# Changes to a minibinder against cytosolic iron-sulfur assembly component 2A

The target was cytosolic iron-sulfur assembly component 2A. Its site consisted of several helical segments and neighbouring loops, with both hydrophobic and polar side chains.

Target sequence: MEHDRAIEVYDIIRTIRDPEKPNTLEELEVVTENCVEVQEIGEDEYLVIIRFTPTVPHCSLATLIGLCLRIKLQRCLPFRHKLEIYISEGTHSTEEDINKQINDKERVAAAMENPNLREIVEQCVTEPD

Starting binder, 63 residues: PHYRYSEADYAMMREIGPRYEDAIYRHVDAMVRERPGASEAELRRLAKTIMADHMFMKILNQQ

Modelled complex:
């Protein structure tokens, strides 16, 4: 069950397009199957934990990637969940603050009210027709 | 070759704030160097993406 859920999560996020490069997150190895962990935390509710690796530490648009992950999973996951998203470890406290803030639902909601951010996220998470 | 910042670009940078200005300039310069044959339209799209990323970082850091 939890393994099957992790596969569902990975299948959703692997096709997200990188905001800078003409590639998916899977193609760039920003996400892999091993990046996803799913734990049952209650009646039909799961904790989904994702740890992704930007292609370069400070030029990879990591905060946008985190936003795209959250938005696509909110739209596409077919089960109830809580979501935690982490940028892979670095040696700097700034990364720790970013990880805490990217999991702040109110800040994420505020970000999606910005039309420029909304446009970028839509380009990354929307399936081409 | 340098990216030519428009008035719309400067307006966005003012909204983001001076704290991120040097980071934006550096990222845009790197983006241009990586793409010597890129069209103006492609460079403007990427610059908009870079600025949106820094706008998000600003939103995340508001307390």
């Amino acid at each position: 069950m939890e393994h099957d859920r992790a596969i569902e999560v990975y299948d959703i996020i692997r096709t997200i397009r990188d905001p800078e490069k003409p590639n998916t997150l899977e193609e760039l190895e920003v996400v892999t199957e091993n990046c996803v962990e799913v734990q049952e935390i209650g009646e039909d509710e799961y904790l989904v934990i994702i740890r992704f690796t930007p292609t370069v530490p400070h030029c990879s648009l990591a905060t946008l990637i985190g936003l795209c992950l959250r938005i696509k999973l909110q739209r596409c996951l077919p089960f109830r969940h809580k979501l935690e998203i982490y940028i892979s470890e670095g040696t700097h406290s700034t990364e720790e603050d970013i990880n805490k803030q990217i999991n702040d639902k109110e800040r994420v909601a505020a970000a999606m009210e910005n039309p420029n951010l909304r446009e970028i996220v839509e380009q990354c998470v929307t399936e081409p027709d | 070759p340098h990216y030519r910042y428009s008035e719309a670009d400067y307006a966005m940078m003012r909204e983001i704030g001076p704290r991120y200005e040097d980071a934006i300039y550096r990222h845009v310069d790197a983006m241009v160097r990586e793409r010597p044959g890129a069209s103006e339209a492609e460079l403007r799209r990427l610059a908009k993406t870079i600025m949106a990323d820094h706008m998000f970082m600003k939103i995340l850091n508001q307390q």

The binder met this site mainly through its third helix. All structures and binding effects described here, however reasonable, were computed rather than measured. Each variant changed binder residues in the running best, and only gains were carried forward.

## Gln63 to Met

The binder's last residue, Gln63, grazed target Arg107. Changing it to Met left the score about level. Met63 packed against Arg107 and made a backbone hydrogen bond with it, apparently to little effect.

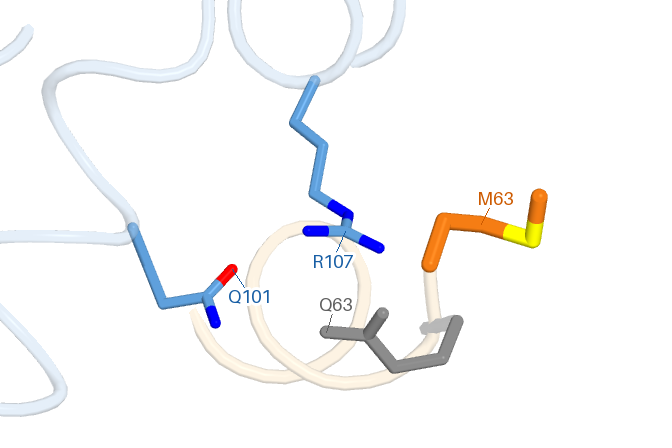
Gln63 to Met, with the old side chain gray, the new one orange, and target Gln101 and Arg107 blue. These views use one predicted model apiece and draw its polar contacts as dashes; the text counts only contacts that most of the models share.

## Asp53 to Val

Asp53, in the third helix, lay against target Leu61 and Leu64 and hydrogen-bonded to Thr63 and the Leu64 backbone. Valine brought neither a predicted gain nor a loss. It rested on target Ser60 and Leu64, so nonpolar packing may have offset the lost hydrogen bonds.

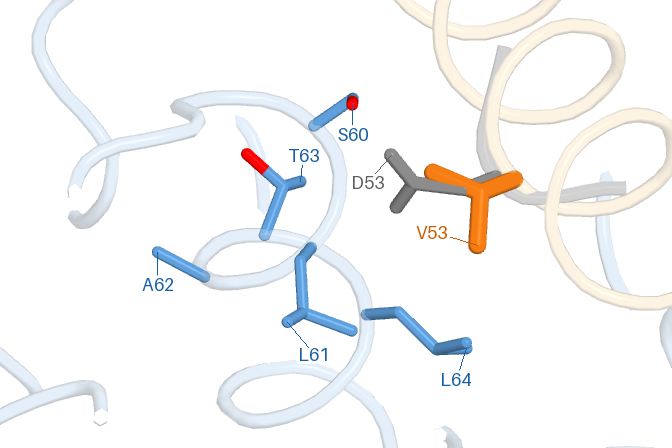
Asp53 to Val beside target Ser60, Leu61, Thr63 and Leu64.

## Arg35 to Tyr and Thr49 to Val

Arg35, in a loop, formed a salt bridge with target Glu20, while Thr49, in the third helix, touched target Pro19 and Ile120. The double change was superior by the score and became the running best. Tyr35 hydrogen-bonded to target Glu20 and Lys21, and Val49 stayed against Pro19. Either the new bonds or the less polar valine could have been responsible.

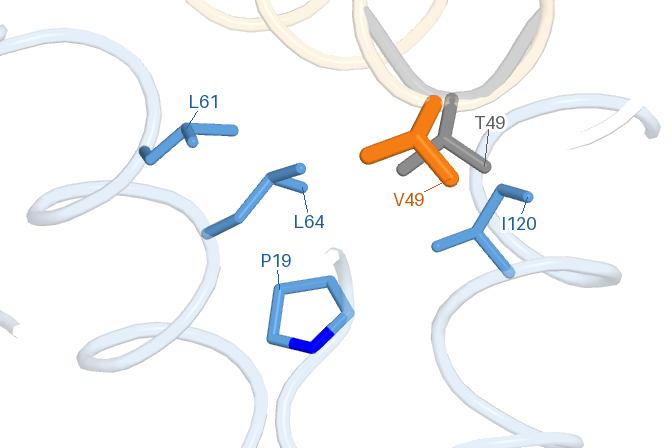
Thr49 to Val among target Pro19, Leu61, Leu64 and Ile120.

## Leu60 to Ser and Asn61 to Trp

At the end of the third helix, Leu60 contacted target Thr63 and Gln101, and Asn61 brushed Gln101. Replacing both gave a predicted loss. Ser60 kept only Gln101, and Trp61 found no lasting partner. Reduced leucine packing was a plausible cause, although the tryptophan could have contributed.

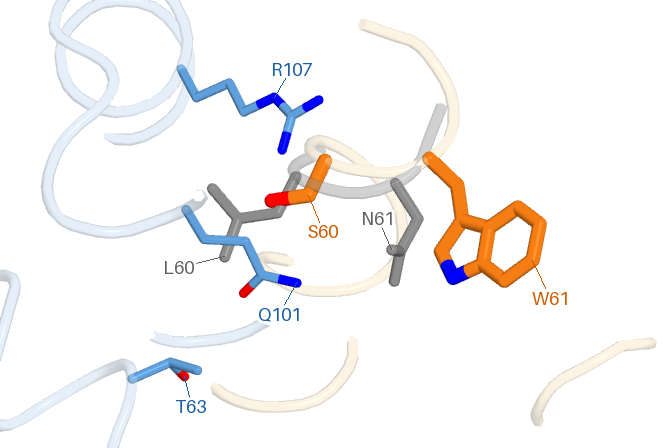
Leu60 to Ser and Asn61 to Trp near target Thr63, Gln101 and Arg107.

## Val49 to Ala

Val49 rested on target Pro19. With alanine, the variant scored about the same. Ala49 only skimmed the surface, but binder Ala52 and Met57 gained packing on target Leu64 and Thr63, respectively, perhaps compensating.

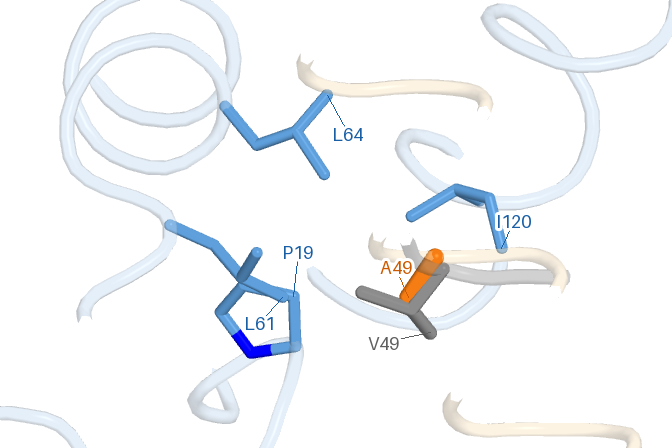
Val49 to Ala among target Pro19, Leu61, Leu64 and Ile120.

## Tyr3 to Phe and Asp53 to Gly

Tyr3, in a loop, had no stable target contact; Asp53 now hydrogen-bonded to target Ser60, Thr63 and the Leu61 backbone. The pair of changes made no appreciable predicted difference. Phe3 remained unengaged and Gly53 hardly reached the target, while binder His27, His54 and Met57 gained packing. The aspartate's bonds thus seemed replaceable.

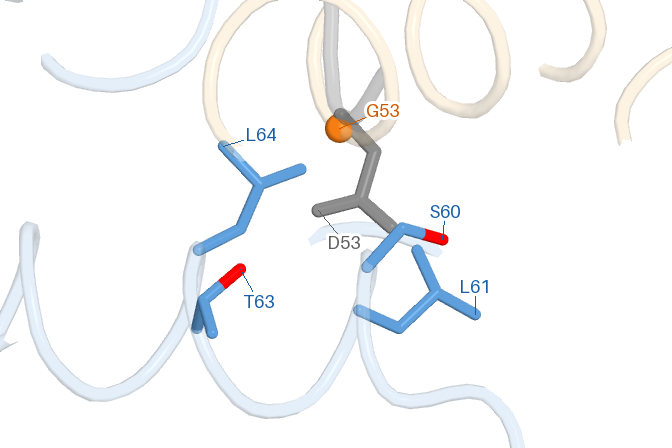
Asp53 to Gly beside target Ser60, Leu61, Thr63 and Leu64.

## Glu15 to Asp and Leu46 to Gln

Glu15, in the first helix, lightly touched target Asn114, and Leu46, in the third, leaned on target Glu20. A large predicted loss followed the changes. The complex could not be modelled reliably, so no contacts were available to explain it or single out either change.

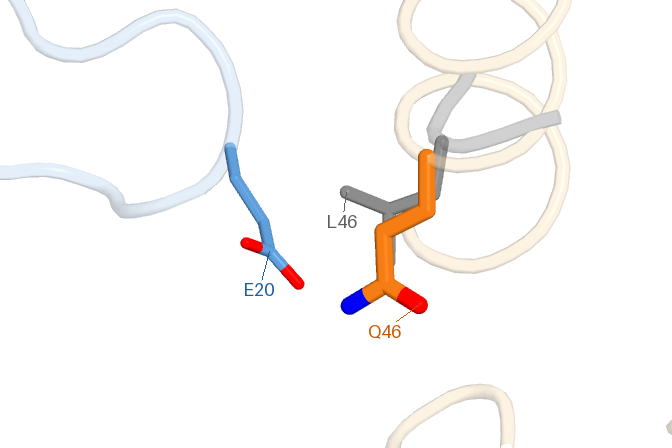
Leu46 to Gln near target Glu20.

## Leu46 to Tyr

Here Leu46, the neighbour of target Glu20, was changed alone. The variant was inferior by the score. Tyr46 still met Glu20, but hydrogen bonds disappeared from binder Tyr35 to target Lys21, Arg45 to the target Pro19 backbone, and Asp53 to target Thr63. The bulkier ring may have shifted the surrounding fit.

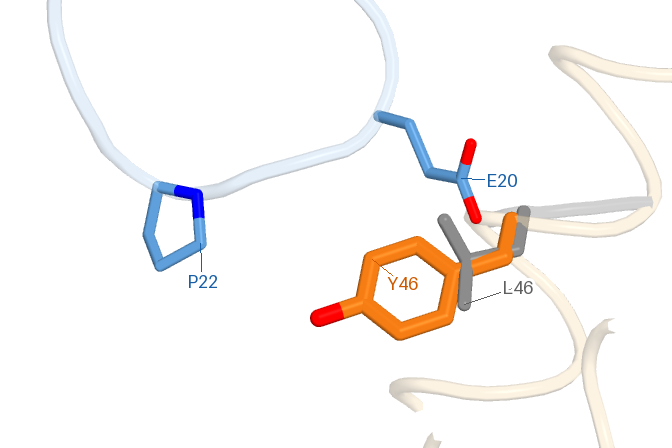
Leu46 to Tyr near target Glu20 and Pro22.

## Asp53 to Phe

Besides its hydrogen bonds, Asp53 had close contact with target Ser60, Leu61 and Leu64. Phenylalanine produced a large predicted gain and joined the running best. Phe53 covered the same residues without those bonds, and binder Met57 gained contact with target Thr63. A broad hydrophobic ring probably suited the leucines better than a charged group, offering surface that valine and glycine lacked.

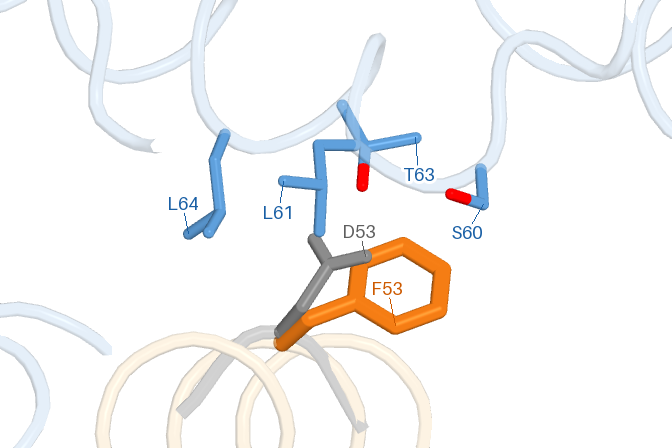
Asp53 to Phe beside target Ser60, Leu61, Thr63 and Leu64.

## Ile59 to Trp and Leu60 to Glu

Ile59, in the third helix, sat on target Ala110 and Ala111 and made a backbone hydrogen bond with Arg107; Leu60 touched target Gln101. By the score, this variant was far inferior. It had no reliable placement on the target. Crowding by tryptophan or a charge in place of leucine might have been the cause.

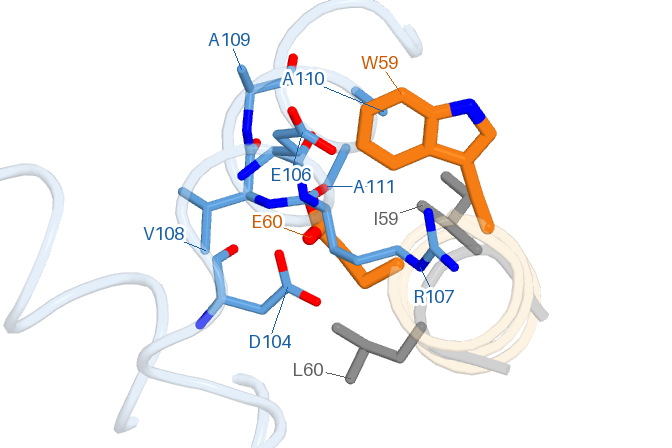
Ile59 to Trp and Leu60 to Glu, laid onto the earlier design's pose, near target Arg107, Ala110 and Ala111.

## Val49 to Phe and Gln63 to Trp

Val49 contacted target Pro19, and Gln63 just reached target Arg107. Making both aromatic led to a large predicted loss. The binder's position became uncertain. The ring at 49 may have lacked room, though its effect was not separated from that of Trp63.

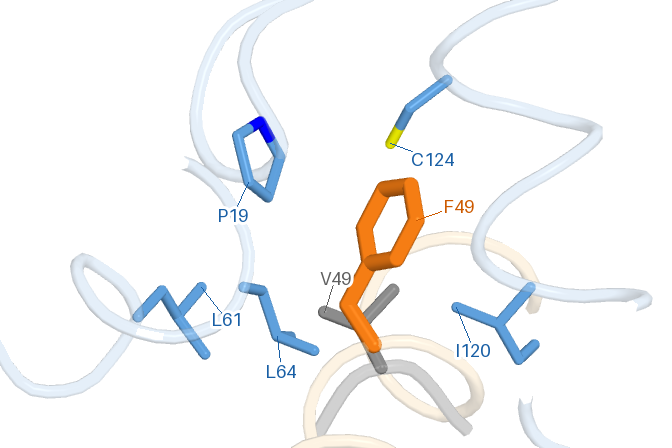
Val49 to Phe among target Pro19, Leu61, Leu64, Ile120 and Cys124.

## Val49 to Tyr and Gln62 to Tyr

Val49 lay on target Pro19, while Gln62, in the binder's tail, made a backbone hydrogen bond with target Arg107. The tyrosine pair proved far inferior by the score. No dependable bound arrangement emerged, again consistent with crowding at 49, although Tyr62 could also have mattered.

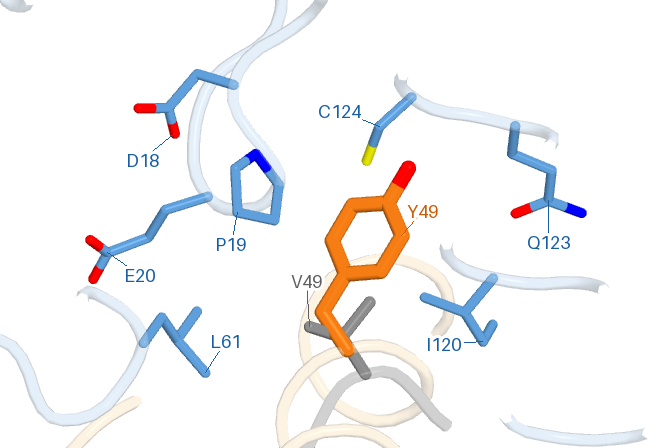
Val49 to Tyr among target Pro19, Glu20, Leu61 and Ile120.

## Glu42 to Lys

Glu42, early in the third helix, made glancing contact with target Glu20. Reversing its charge resulted in a predicted loss. Lys42 did not engage the target, and binder Arg45 exchanged its hydrogen bond to the Glu20 backbone for one to target Gln123. The glutamate may have helped orient that arginine.

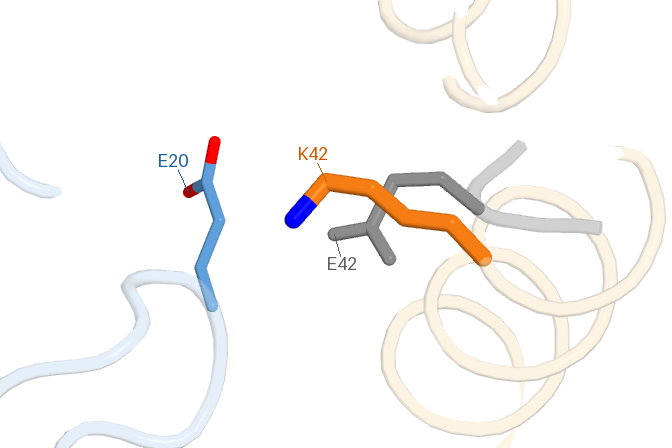
Glu42 to Lys near target Glu20.

## Phe53 to Met

Phe53 lay across target Ser60, Leu61 and Leu64. With methionine, the predicted loss was large. Met53 kept those partners and reached target Glu20, but binder Tyr35 lost its packing on Glu20 and its hydrogen bond to target Lys21. The ring's shape, beyond its hydrophobicity, appeared to matter.

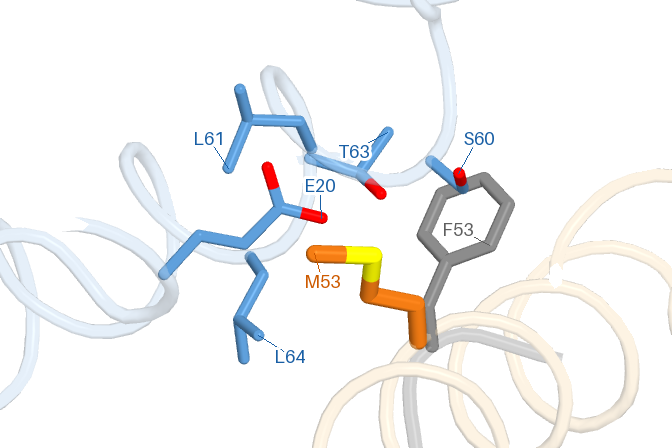
Phe53 to Met beside target Glu20, Ser60, Leu61 and Leu64.

## Val49 to Ile

Val49, against target Pro19, was lengthened by one carbon. The result was inferior by the score. Ile49 additionally reached target Leu61 and Ile120, and binder Lys48 gained a salt bridge with target Glu119. These added contacts did not explain the loss, although limited room would fit the other variants at 49.

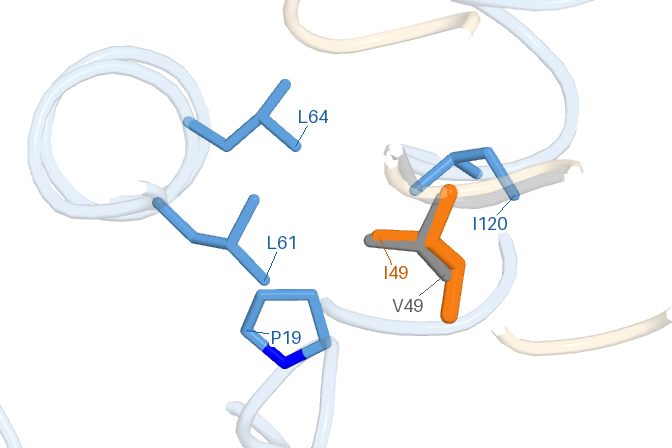
Val49 to Ile among target Pro19, Leu61, Leu64 and Ile120.

## Glu34 to Lys

Glu34, in the second helix, sat near the like charge of target Glu20. The lysine variant roughly tied with the running best. Lys34 formed a salt bridge with Glu20 but approached the positive target Lys21, which lost its hydrogen bond to binder Tyr35. These effects may have cancelled.

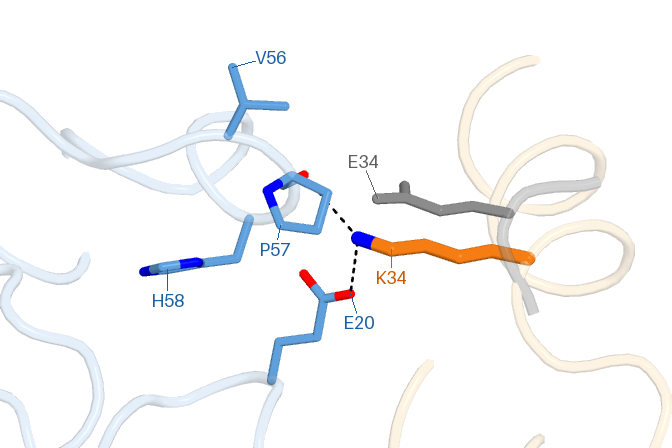
Glu34 to Lys near target Glu20, Val56, Pro57 and His58.

## Phe56 to Tyr

Phe56, in the third helix, nestled among target Thr63, Leu67, Ala111 and Leu117. Adding a hydroxyl gave a predicted gain, and this variant became the running best. Tyr56 had the same partners, so the contacts left the gain unexplained. The hydroxyl may have suited the partly polar surroundings.

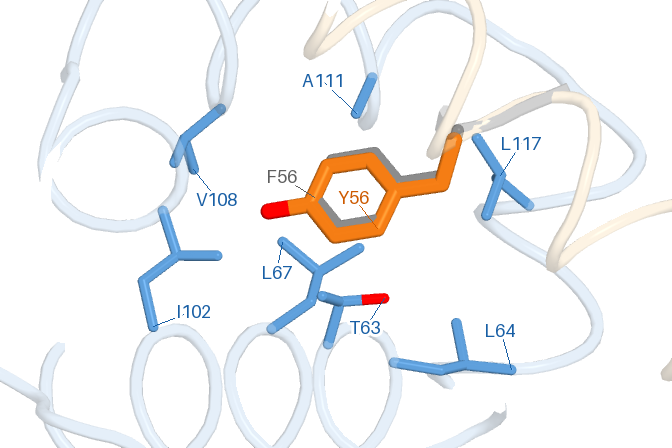
Phe56 to Tyr among target Thr63, Leu67, Ala111 and Leu117.

## Leu60 to Lys

Leu60 now fitted against target Thr63, Gln101, Ile102 and Arg107. Lysine made the design far inferior by the score. Lys60 retained Gln101 and Arg107 but lost Thr63 and Ile102, and binder Met57 also parted from Thr63. Poorer hydrophobic packing and a positive charge beside Arg107 were likely reasons.

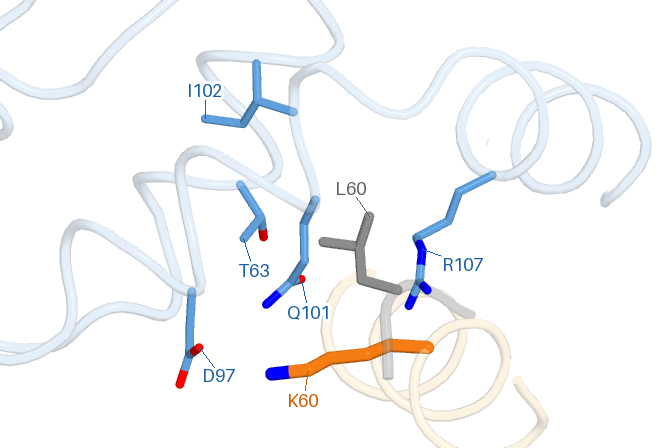
Leu60 to Lys among target Thr63, Gln101, Ile102 and Arg107.

## The final design

The overall best combined Arg35 to Tyr, Thr49 to Val, Asp53 to Phe and Phe56 to Tyr. It was far superior to the start by the score, and its interface was predicted with confidence.

Final sequence: PHYRYSEADYAMMREIGPRYEDAIYRHVDAMVREYPGASEAELRRLAKVIMAFHMYMKILNQQ

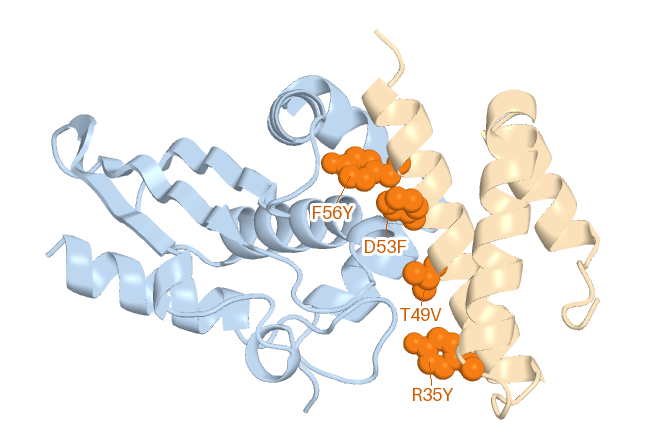
The whole final complex, with the target pale blue, the binder pale orange and side chains that differ from the start as orange spheres.

## What the target wanted from a binder

The predictions favored a largely hydrophobic face on the binder's third helix, centred on aromatic rings: Phe53 against target Leu61 and Leu64, and Tyr56 among target Thr63, Leu67, Ala111 and Leu117. Single changes supported both, as well as Leu60 against target Thr63 and Ile102. Binder Ile59 extended this face over target Ala110 and Ala111.

Along the target loop from Pro19 to Lys21, the predictions favored a small side chain at binder position 49 (Val or Ala), Leu at 46 and Glu at 42. Binder Tyr35 supplied hydrogen bonds there, although its predicted benefit was never separated from that of Val49.

The binder choices to avoid were Lys at 42 or 60, Tyr at 46, Ile at 49 and Met in place of Phe53. Rings at 49, Gln at 46, Trp at 59 and Ser or Glu at 60 were also suspect, but appeared only in paired changes.